Side-chain chemistry of a minibinder against a Brevibacillus Rieske protein

The site on this Rieske domain-containing protein from Brevibacillus posed a problem of mixed chemistry. Aromatic and aliphatic side chains lay among charged groups and exposed backbone, so a binder had to cover nonpolar surface without depriving polar atoms of partners.

Target sequence: MEGQFRMEHLVCERSRLVERKPVFVNVEGMDVGVVLIKDQVHAVENSCPHAEGPVCLGDVSNRVRMKLDENKLNRGEYASPDEVNIVCPWHGLEFDIASGVCTADSRFKLHKLAAIERDGKIYISL

Starting binder sequence: QSLLEKYFEYFQQMFENGGNLSEAVKLHPIIRRRMEEVVKRKGADPNLSEEDRKTLEKMREILSQ

Predicted complex (target, then binder):
Amino acid sequence: MEGQFRMEHLVCERSRLVERKPVFVNVEGMDVGVVLIKDQVHAVENSCPHAEGPVCLGDVSNRVRMKLDENKLNRGEYASPDEVNIVCPWHGLEFDIASGVCTADSRFKLHKLAAIERDGKIYISL
Amino acid sequence: QSLLEKYFEYFQQMFENGGNLSEAVKLHPIIRRRMEEVVKRKGADPNLSEEDRKTLEKMREILSQ
């Protein structure tokens, strides 16, 4: 009797991850970027849904939002402390790293993968 | 860190981790252009490590296809 096991692909020791600096691996032919953001590991296919650009080479930054007064008039901008975006370097589309959704057009969404932390190591499961 | 340096590190990791850069270069003219820029600018550095020189030579081989 032959059982199937999910294949976990080792990425690296967790201690090797540097905040907001991706590590790239090939997982069963898929180009994947793995990045540590605010103590949470994210794994993302390195292909922008817009034109297949290498989204994980983009800048990782806090989301900028408008400050609105009680009359809904723009009074400036602020960097959201809790929302982190990755910005594709080809056309500048910005994606929320937690949801994978493009902030300007919700039809575009990053392909996020399961990242598993076990015994000080990071794995990806497809 | 500059975008060009990010591309160099990305290409290096892909060679080390079994990625298919030959296919990426064929499918995406922008990736080919960035690889050409990396070879030109990093290849002009007289202080490259031997590992970096080998990486650049692999890139030159891909670009010659």
């Amino acid at each position: 009797m032959e059982g199937q096991f999910r294949m976990e692909h080792l990425v690296c020791e967790r201690s090797r991850l540097v905040e907001r600096k991706p590590v790239f691996v090939n997982v069963e032919g898929m180009d994947v970027g793995v990045v540590l953001i605010k103590d949470q590991v994210h794994a993302v296919e390195n292909s922008c849904p817009h034109a297949e650009g290498p989204v994980c080479l983009g800048d990782v930054s806090n989301r900028v939002r408008m400050k609105l007064d009680e009359n809904k008039l723009n009074r400036g901008e602020y960097a959201s402390p809790d929302e982190v975006n990755i910005v594709c370097p080809w056309h500048g589309l910005e994606f929320d790293i937690a949801s994978g959704v493009c902030t300007a057009d919700s039809r575009f969404k990053l392909h996020k993968l399961a990242a598993i932390e076990r015994d000080g190591k990071i794995y990806i499961s497809l | 860190q500059s975008l060009l340096e990010k591309y160099f590190e990305y290409f290096q990791q892909m060679f080390e981790n079994g990625g298919n850069l030959s296919e990426a270069v064929k499918l995406h003219p922008i990736i080919r252009r960035r690889m050409e820029e990396v070879v030109k600018r990093k290849g002009a550095d007289p202080n490259l490590s031997e590992e970096d020189r080998k990486t650049l030579e692999k890139m030159r081989e891909i670009l010659s296809q």

All structures were computed, and the consequence of each swap was inferred from the predicted interface rather than measured.

The 65-residue binder initially laid its first helix across the target's Phe24, Asp31 and Leu57, while a loop and the third helix met the target's Trp90. Each mutant was made from the running best, and a swap was carried forward only where stated.

Mutant 1. Once tyrosine 10 was changed to histidine, the predicted interaction was severely undermined. The tyrosine, in the first helix, had rested against the target's Phe24, Asp31 and Leu57 and hydrogen-bonded to Asp31. No reliable pose emerged with histidine, whose smaller, more polar ring probably could not fill both roles.

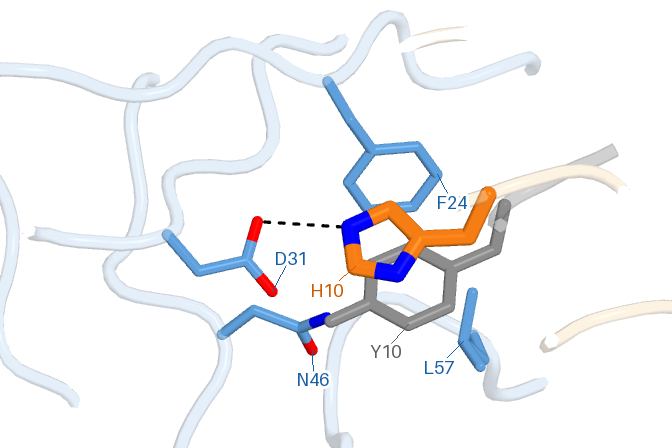
Tyrosine 10 to histidine, with the old side chain gray, the new one orange and the target's Phe24, Asp31, Asn46 and Leu57 blue. Each close-up shows one of several predicted models, with close polar atoms joined by dashes; the description keeps to bonds found in a majority of the models.

Mutant 2. When tyrosine 10 to phenylalanine was modeled, the complex was destabilized. Phenylalanine kept the ring but lacked the hydroxyl that bonded to the target's Asp31, a plausible cause, although the mutant could not be placed with confidence.

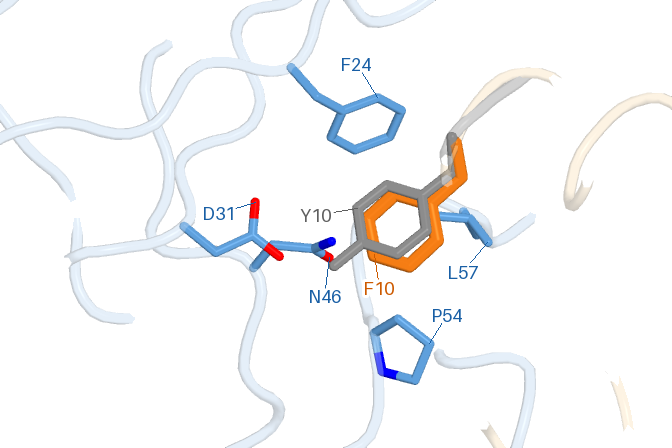
Tyrosine 10 to phenylalanine, overlaid on the earlier pose near the target's Phe24, Asp31 and Leu57.

Mutant 3. The swap of leucine 27 to lysine was judged strongly stabilizing for predicted binding. Leucine, in the second helix, had made no lasting contact, whereas lysine formed a salt bridge with the target's Glu52. The binder's His28 also gained a hydrogen bond to that glutamate, suggesting that the two neighbors secured it together. This mutant became the running best.

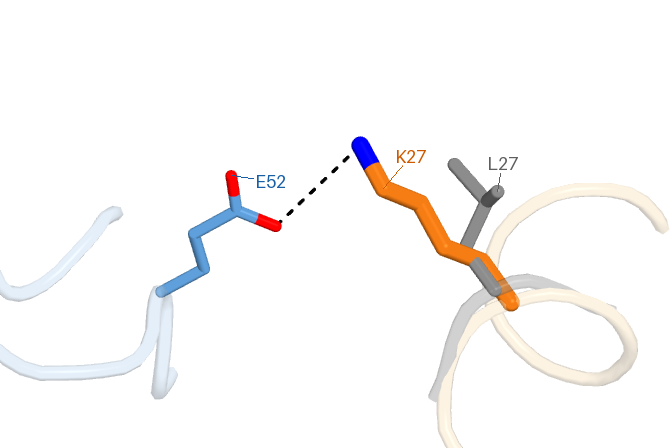
Leucine 27 to lysine beside the target's Glu52.

Mutant 4. For methionine 14 to arginine, predicted binding deteriorated sharply relative to the running best. This first-helix methionine had only grazed the target's Asp31. Arginine might have been expected to pair with that carboxylate, but no dependable pose was obtained, and the contacts left the loss unexplained.

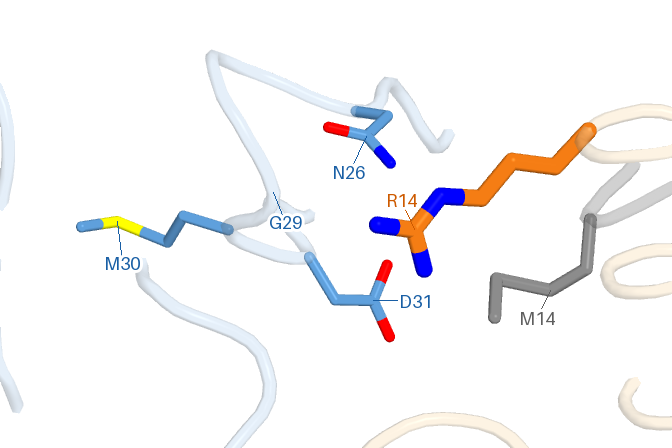
Methionine 14 to arginine near the target's Asn26, Met30 and Asp31.

Mutant 5. After tyrosine 10 was changed to arginine, the binder showed a large loss in predicted affinity. Its placement became uncertain. A flexible, charged chain was presumably a poor substitute for a ring against the target's Phe24 and Leu57, even with Asp31 nearby.

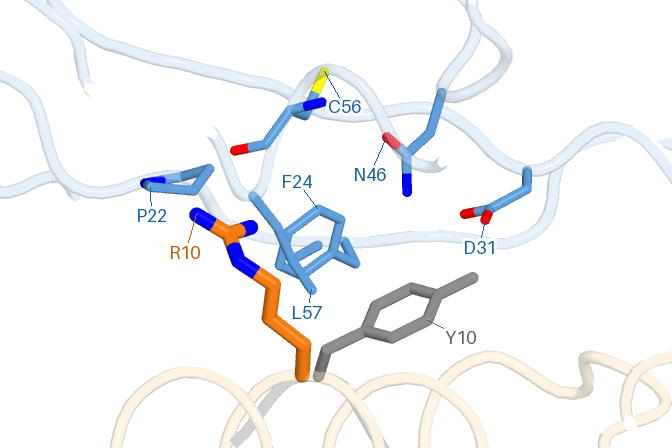
Tyrosine 10 to arginine, overlaid on the earlier pose near the target's Phe24, Asp31 and Leu57.

Mutant 6. The binder bearing tyrosine 10 to isoleucine was predicted to stick far worse than the running best. No trustworthy pose resulted. Hydrophobicity alone seemed insufficient, perhaps because the short, branched side chain had neither tyrosine's reach nor a donor for the target's Asp31.

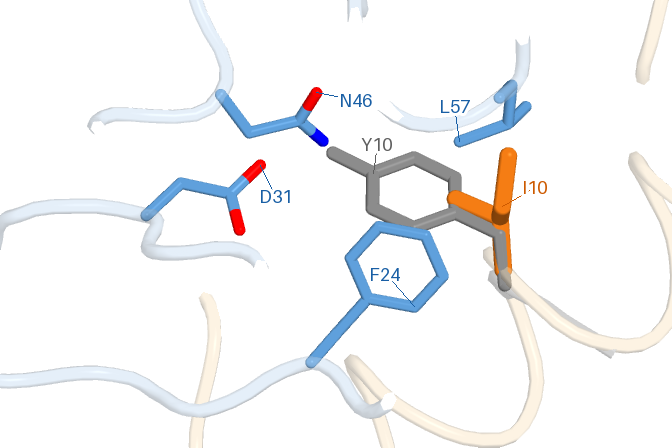
Tyrosine 10 to isoleucine, overlaid on the earlier pose near the target's Phe24, Asp31 and Leu57.

Mutant 7. Once lysine 6 was changed to arginine, the predicted interaction was strengthened. Lysine, in the first helix, had formed a salt bridge with the target's Asp59, lain against Leu57 and bonded to its backbone. Arginine kept these contacts and added a hydrogen bond to the backbone of the target's Gly58, probably because its guanidinium group can donate in several directions. Arg6 joined Lys27 in the running best.

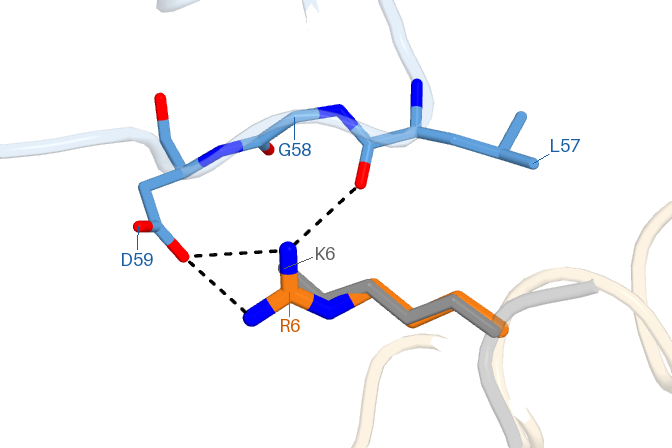
Lysine 6 to arginine beside the target's Leu57, Gly58 and Asp59.

Mutant 8. When methionine 14 to asparagine was modeled, the complex was greatly destabilized. In the running best, methionine lay against the target's Asp31, whereas asparagine only brushed Phe24 and Val25. The binder's Ile31 also lost contact with the target's Pro54, so the shorter, polar residue may have loosened the wider fit.

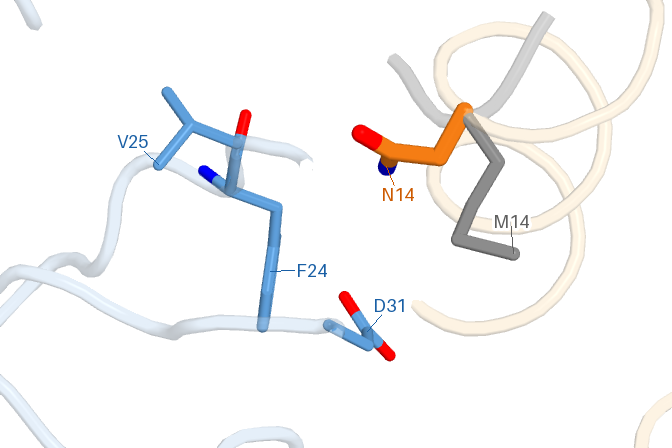
Methionine 14 to asparagine near the target's Phe24, Val25 and Asp31.

Mutant 9. The swap of arginine 6 to glutamate was judged strongly destabilizing for predicted binding. The pose was uncertain, but a carboxylate would likely repel the target's Asp59 and could not donate arginine's hydrogen bonds to the backbone of Leu57 and Gly58.

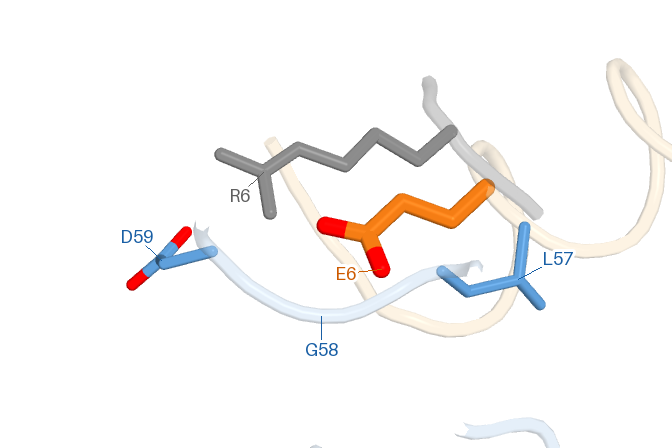
Arginine 6 to glutamate near the target's Leu57, Gly58 and Asp59.

Mutant 10. For leucine 3 to arginine, predicted binding deteriorated. Leucine, early in the first helix, had touched the target's Pro89, while arginine found no stable partner. The binder's Arg6 also stopped packing against the target's Leu57, and either loss may have contributed.

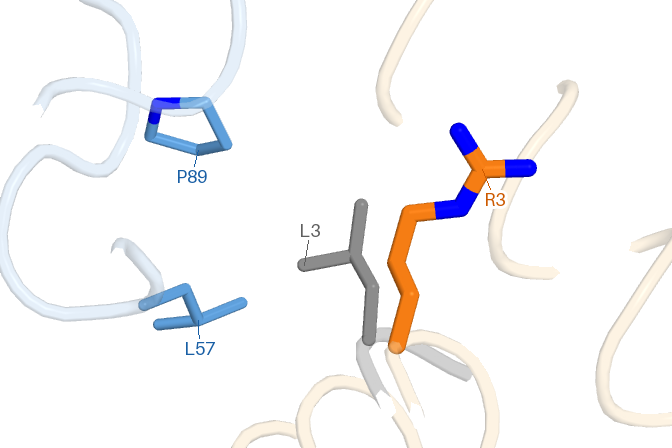
Leucine 3 to arginine near the target's Leu57 and Pro89.

Mutant 11. After asparagine 17 was changed to serine, the binder showed a gain in predicted affinity. Asparagine, at the end of the first helix, had bonded to the backbone of the target's Phe24. Serine instead bonded to the backbone of Asn26 and nestled against Val25 and Asn26. The binder's Met14 gained contact with both, suggesting that the smaller residue allowed closer seating, although its Leu3 left the target's Pro89. Ser17 was carried into the running best.

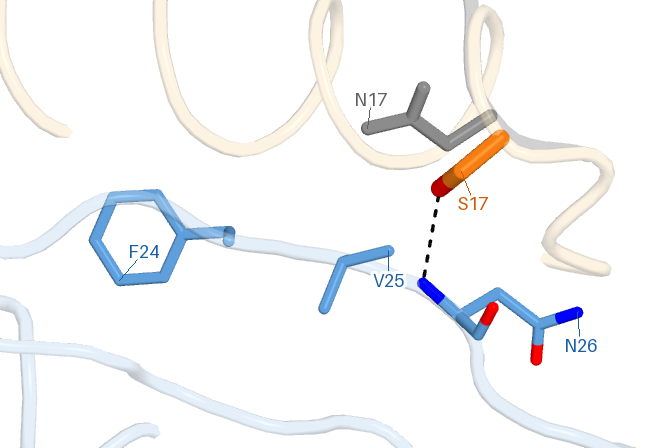
Asparagine 17 to serine beside the target's Phe24, Val25 and Asn26.

Mutant 12. The binder bearing serine 17 to lysine was predicted to stick far worse than the running best. Lysine still touched the target's Val25, but the backbone hydrogen bond reverted to Phe24. The binder's Met14 lost the target's Asn26, while Leu3 regained the target's Pro89. The long side chain apparently undid much of the seating that serine had allowed.

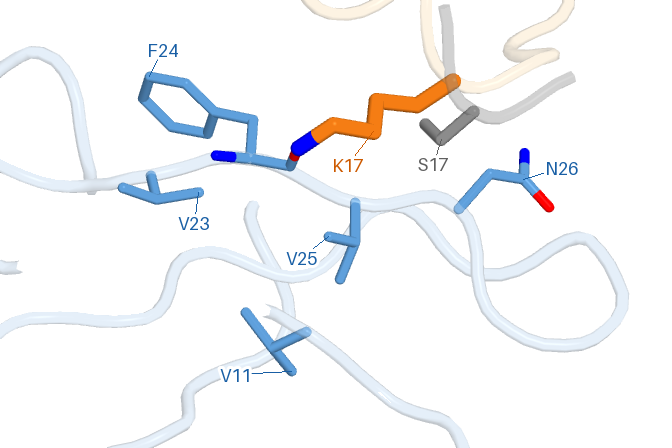
Serine 17 to lysine beside the target's Phe24, Val25 and Asn26.

Mutant 13. Once isoleucine 30 was changed to glutamate, the predicted interaction was preserved much as in the running best. Both side chains leaned on the target's Trp90 from the third helix, glutamate perhaps through its methylene groups. Isoleucine was retained.

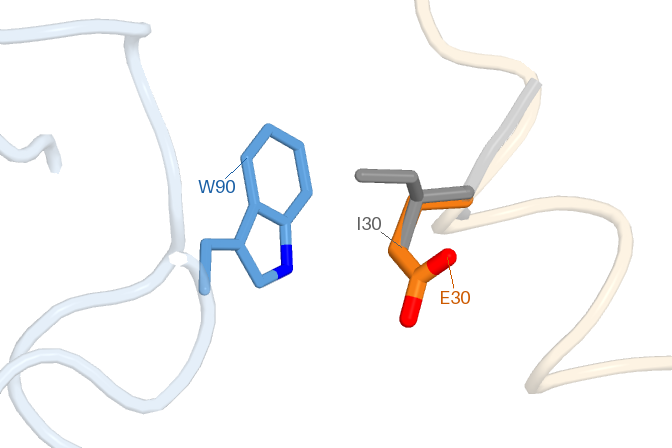
Isoleucine 30 to glutamate beside the target's Trp90.

Mutant 14. When glycine 19 to arginine was modeled, the complex was destabilized. This loop glycine had scarcely reached the target's Asn26, whereas arginine packed against it and bonded to the backbone of Gly29. However, the binder's Met14 exchanged the target's Asn26 and Asp31 for Phe24, a rearrangement that may have outweighed the added contacts.

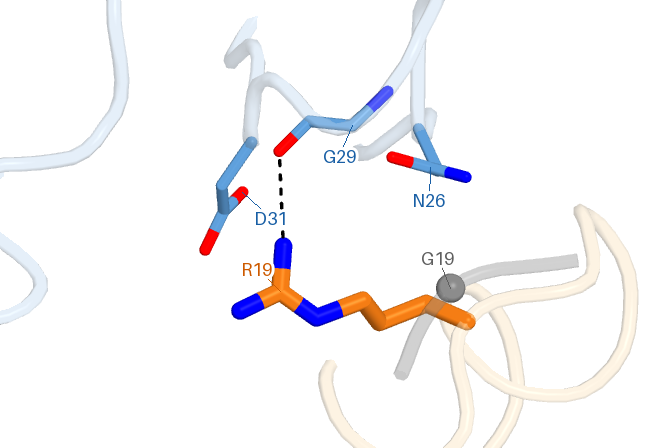
Glycine 19 to arginine near the target's Asn26, Gly29 and Asp31.

Mutant 15. The swap of isoleucine 31 to tyrosine was judged roughly neutral for predicted binding. Either third-helix residue covered the target's Pro54 and Trp90, and with tyrosine the binder's Leu3 regained the target's Pro89. The ring seemed to fit without offering an advantage, and isoleucine stayed.

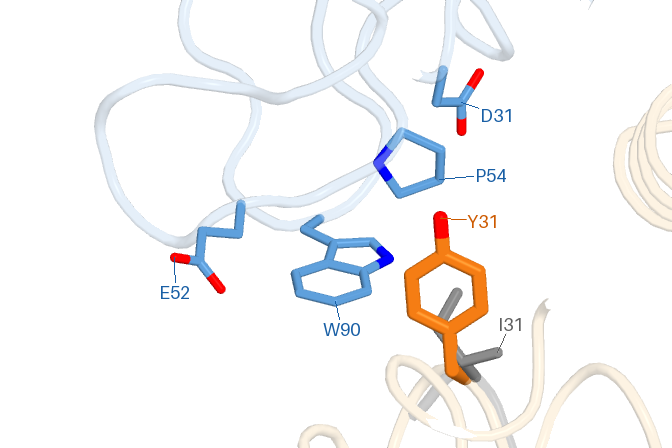
Isoleucine 31 to tyrosine beside the target's Pro54 and Trp90.

Mutant 16. For methionine 14 to tryptophan, predicted binding deteriorated sharply. Tryptophan kept methionine's contacts with the target's Val25, Asn26 and Asp31 and added Met30, so the contacts did not explain the result. The rigid indole may have fitted less comfortably than a flexible thioether chain.

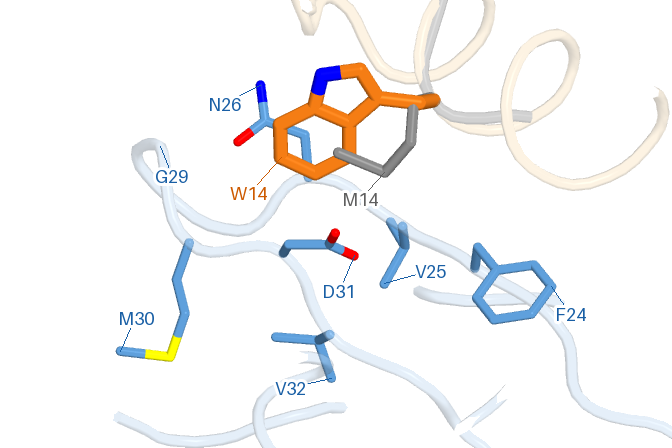
Methionine 14 to tryptophan among the target's Val25, Asn26, Met30 and Asp31.

Mutant 17. After glycine 18 was changed to serine, the binder showed a large loss in predicted affinity. Glycine had lightly touched the target's Asn26; serine made no persistent contact, and the binder shifted. Its Leu3, Met14 and Arg34 gained contacts with the target's Pro89, Phe24 and Trp90, respectively. However, its Ser17 stopped packing against the target's Asn26, and its Lys27 and His28 lost their bonds to the target's Glu52. This loop may require a backbone conformation that favors glycine.

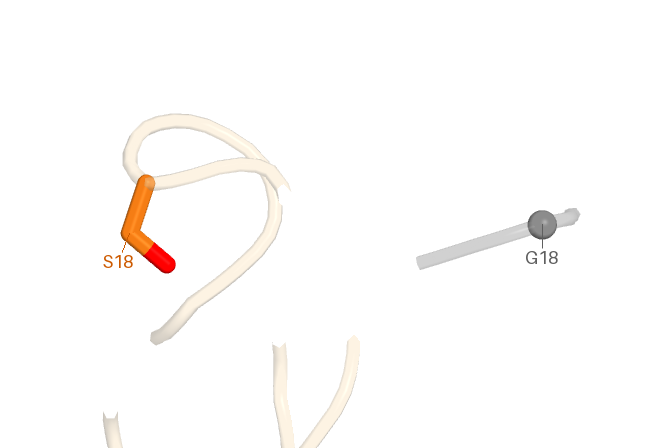
Glycine 18 to serine, with the earlier binder overlaid on the new pose and no target residue close enough to draw.

Mutant 18. The binder bearing tyrosine 10 to phenylalanine, now alongside Arg6, Ser17 and Lys27, was predicted to stick worse than the running best. The ring still met the target's Phe24 and Leu57 but lost contact with Pro54 and Asp31, including the hydrogen bond. This supported a role for the hydroxyl, as inferred for mutant 2.

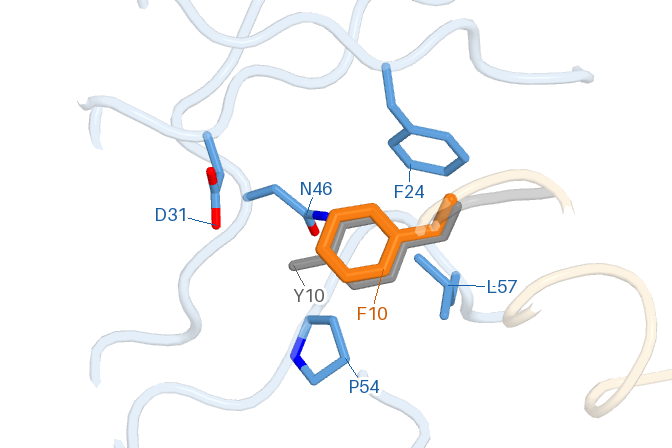
Tyrosine 10 to phenylalanine among the target's Phe24, Asp31, Pro54 and Leu57.

The best design overall was mutant 11, which combined leucine 27 to lysine, lysine 6 to arginine and asparagine 17 to serine. It ranked far above the start, and its interface was predicted with confidence.

Final binder sequence: QSLLERYFEYFQQMFESGGNLSEAVKKHPIIRRRMEEVVKRKGADPNLSEEDRKTLEKMREILSQ

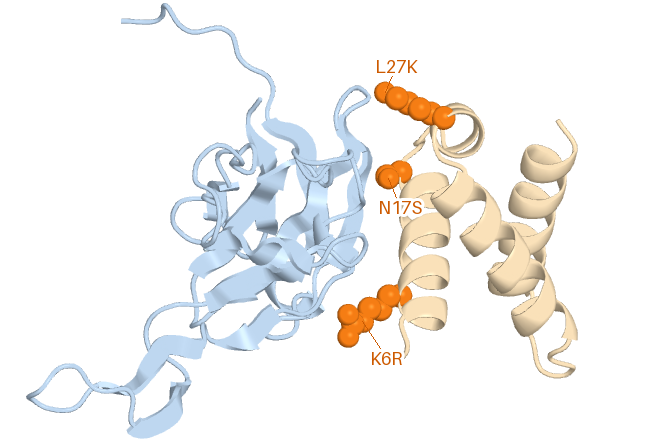
The final complex, with the target pale blue, the binder pale orange and the side chains that differ from the start as orange spheres.

The predictions favored an interface carried largely by the binder's first helix. Position 10 called for tyrosine, with a ring for the target's Phe24 and Leu57 and a hydroxyl for Asp31. Position 14 favored flexible, nonpolar methionine over arginine, asparagine or tryptophan, and position 17 favored a small serine bonded to the backbone of the target's Asn26. Positive charge helped where it met a suitably placed carboxylate, with Arg6 facing the target's Asp59 and, from the second helix, Lys27 facing the target's Glu52. The binder's Tyr7, Glu9, Gln13 and His28 also made contacts but were never varied, while positions 30 and 31, against the target's Trp90, each tolerated the one alternative tried. The predictions disfavored acid at binder position 6, lysine at 17, arginine at 3, and the swaps tried at loop glycines 18 and 19.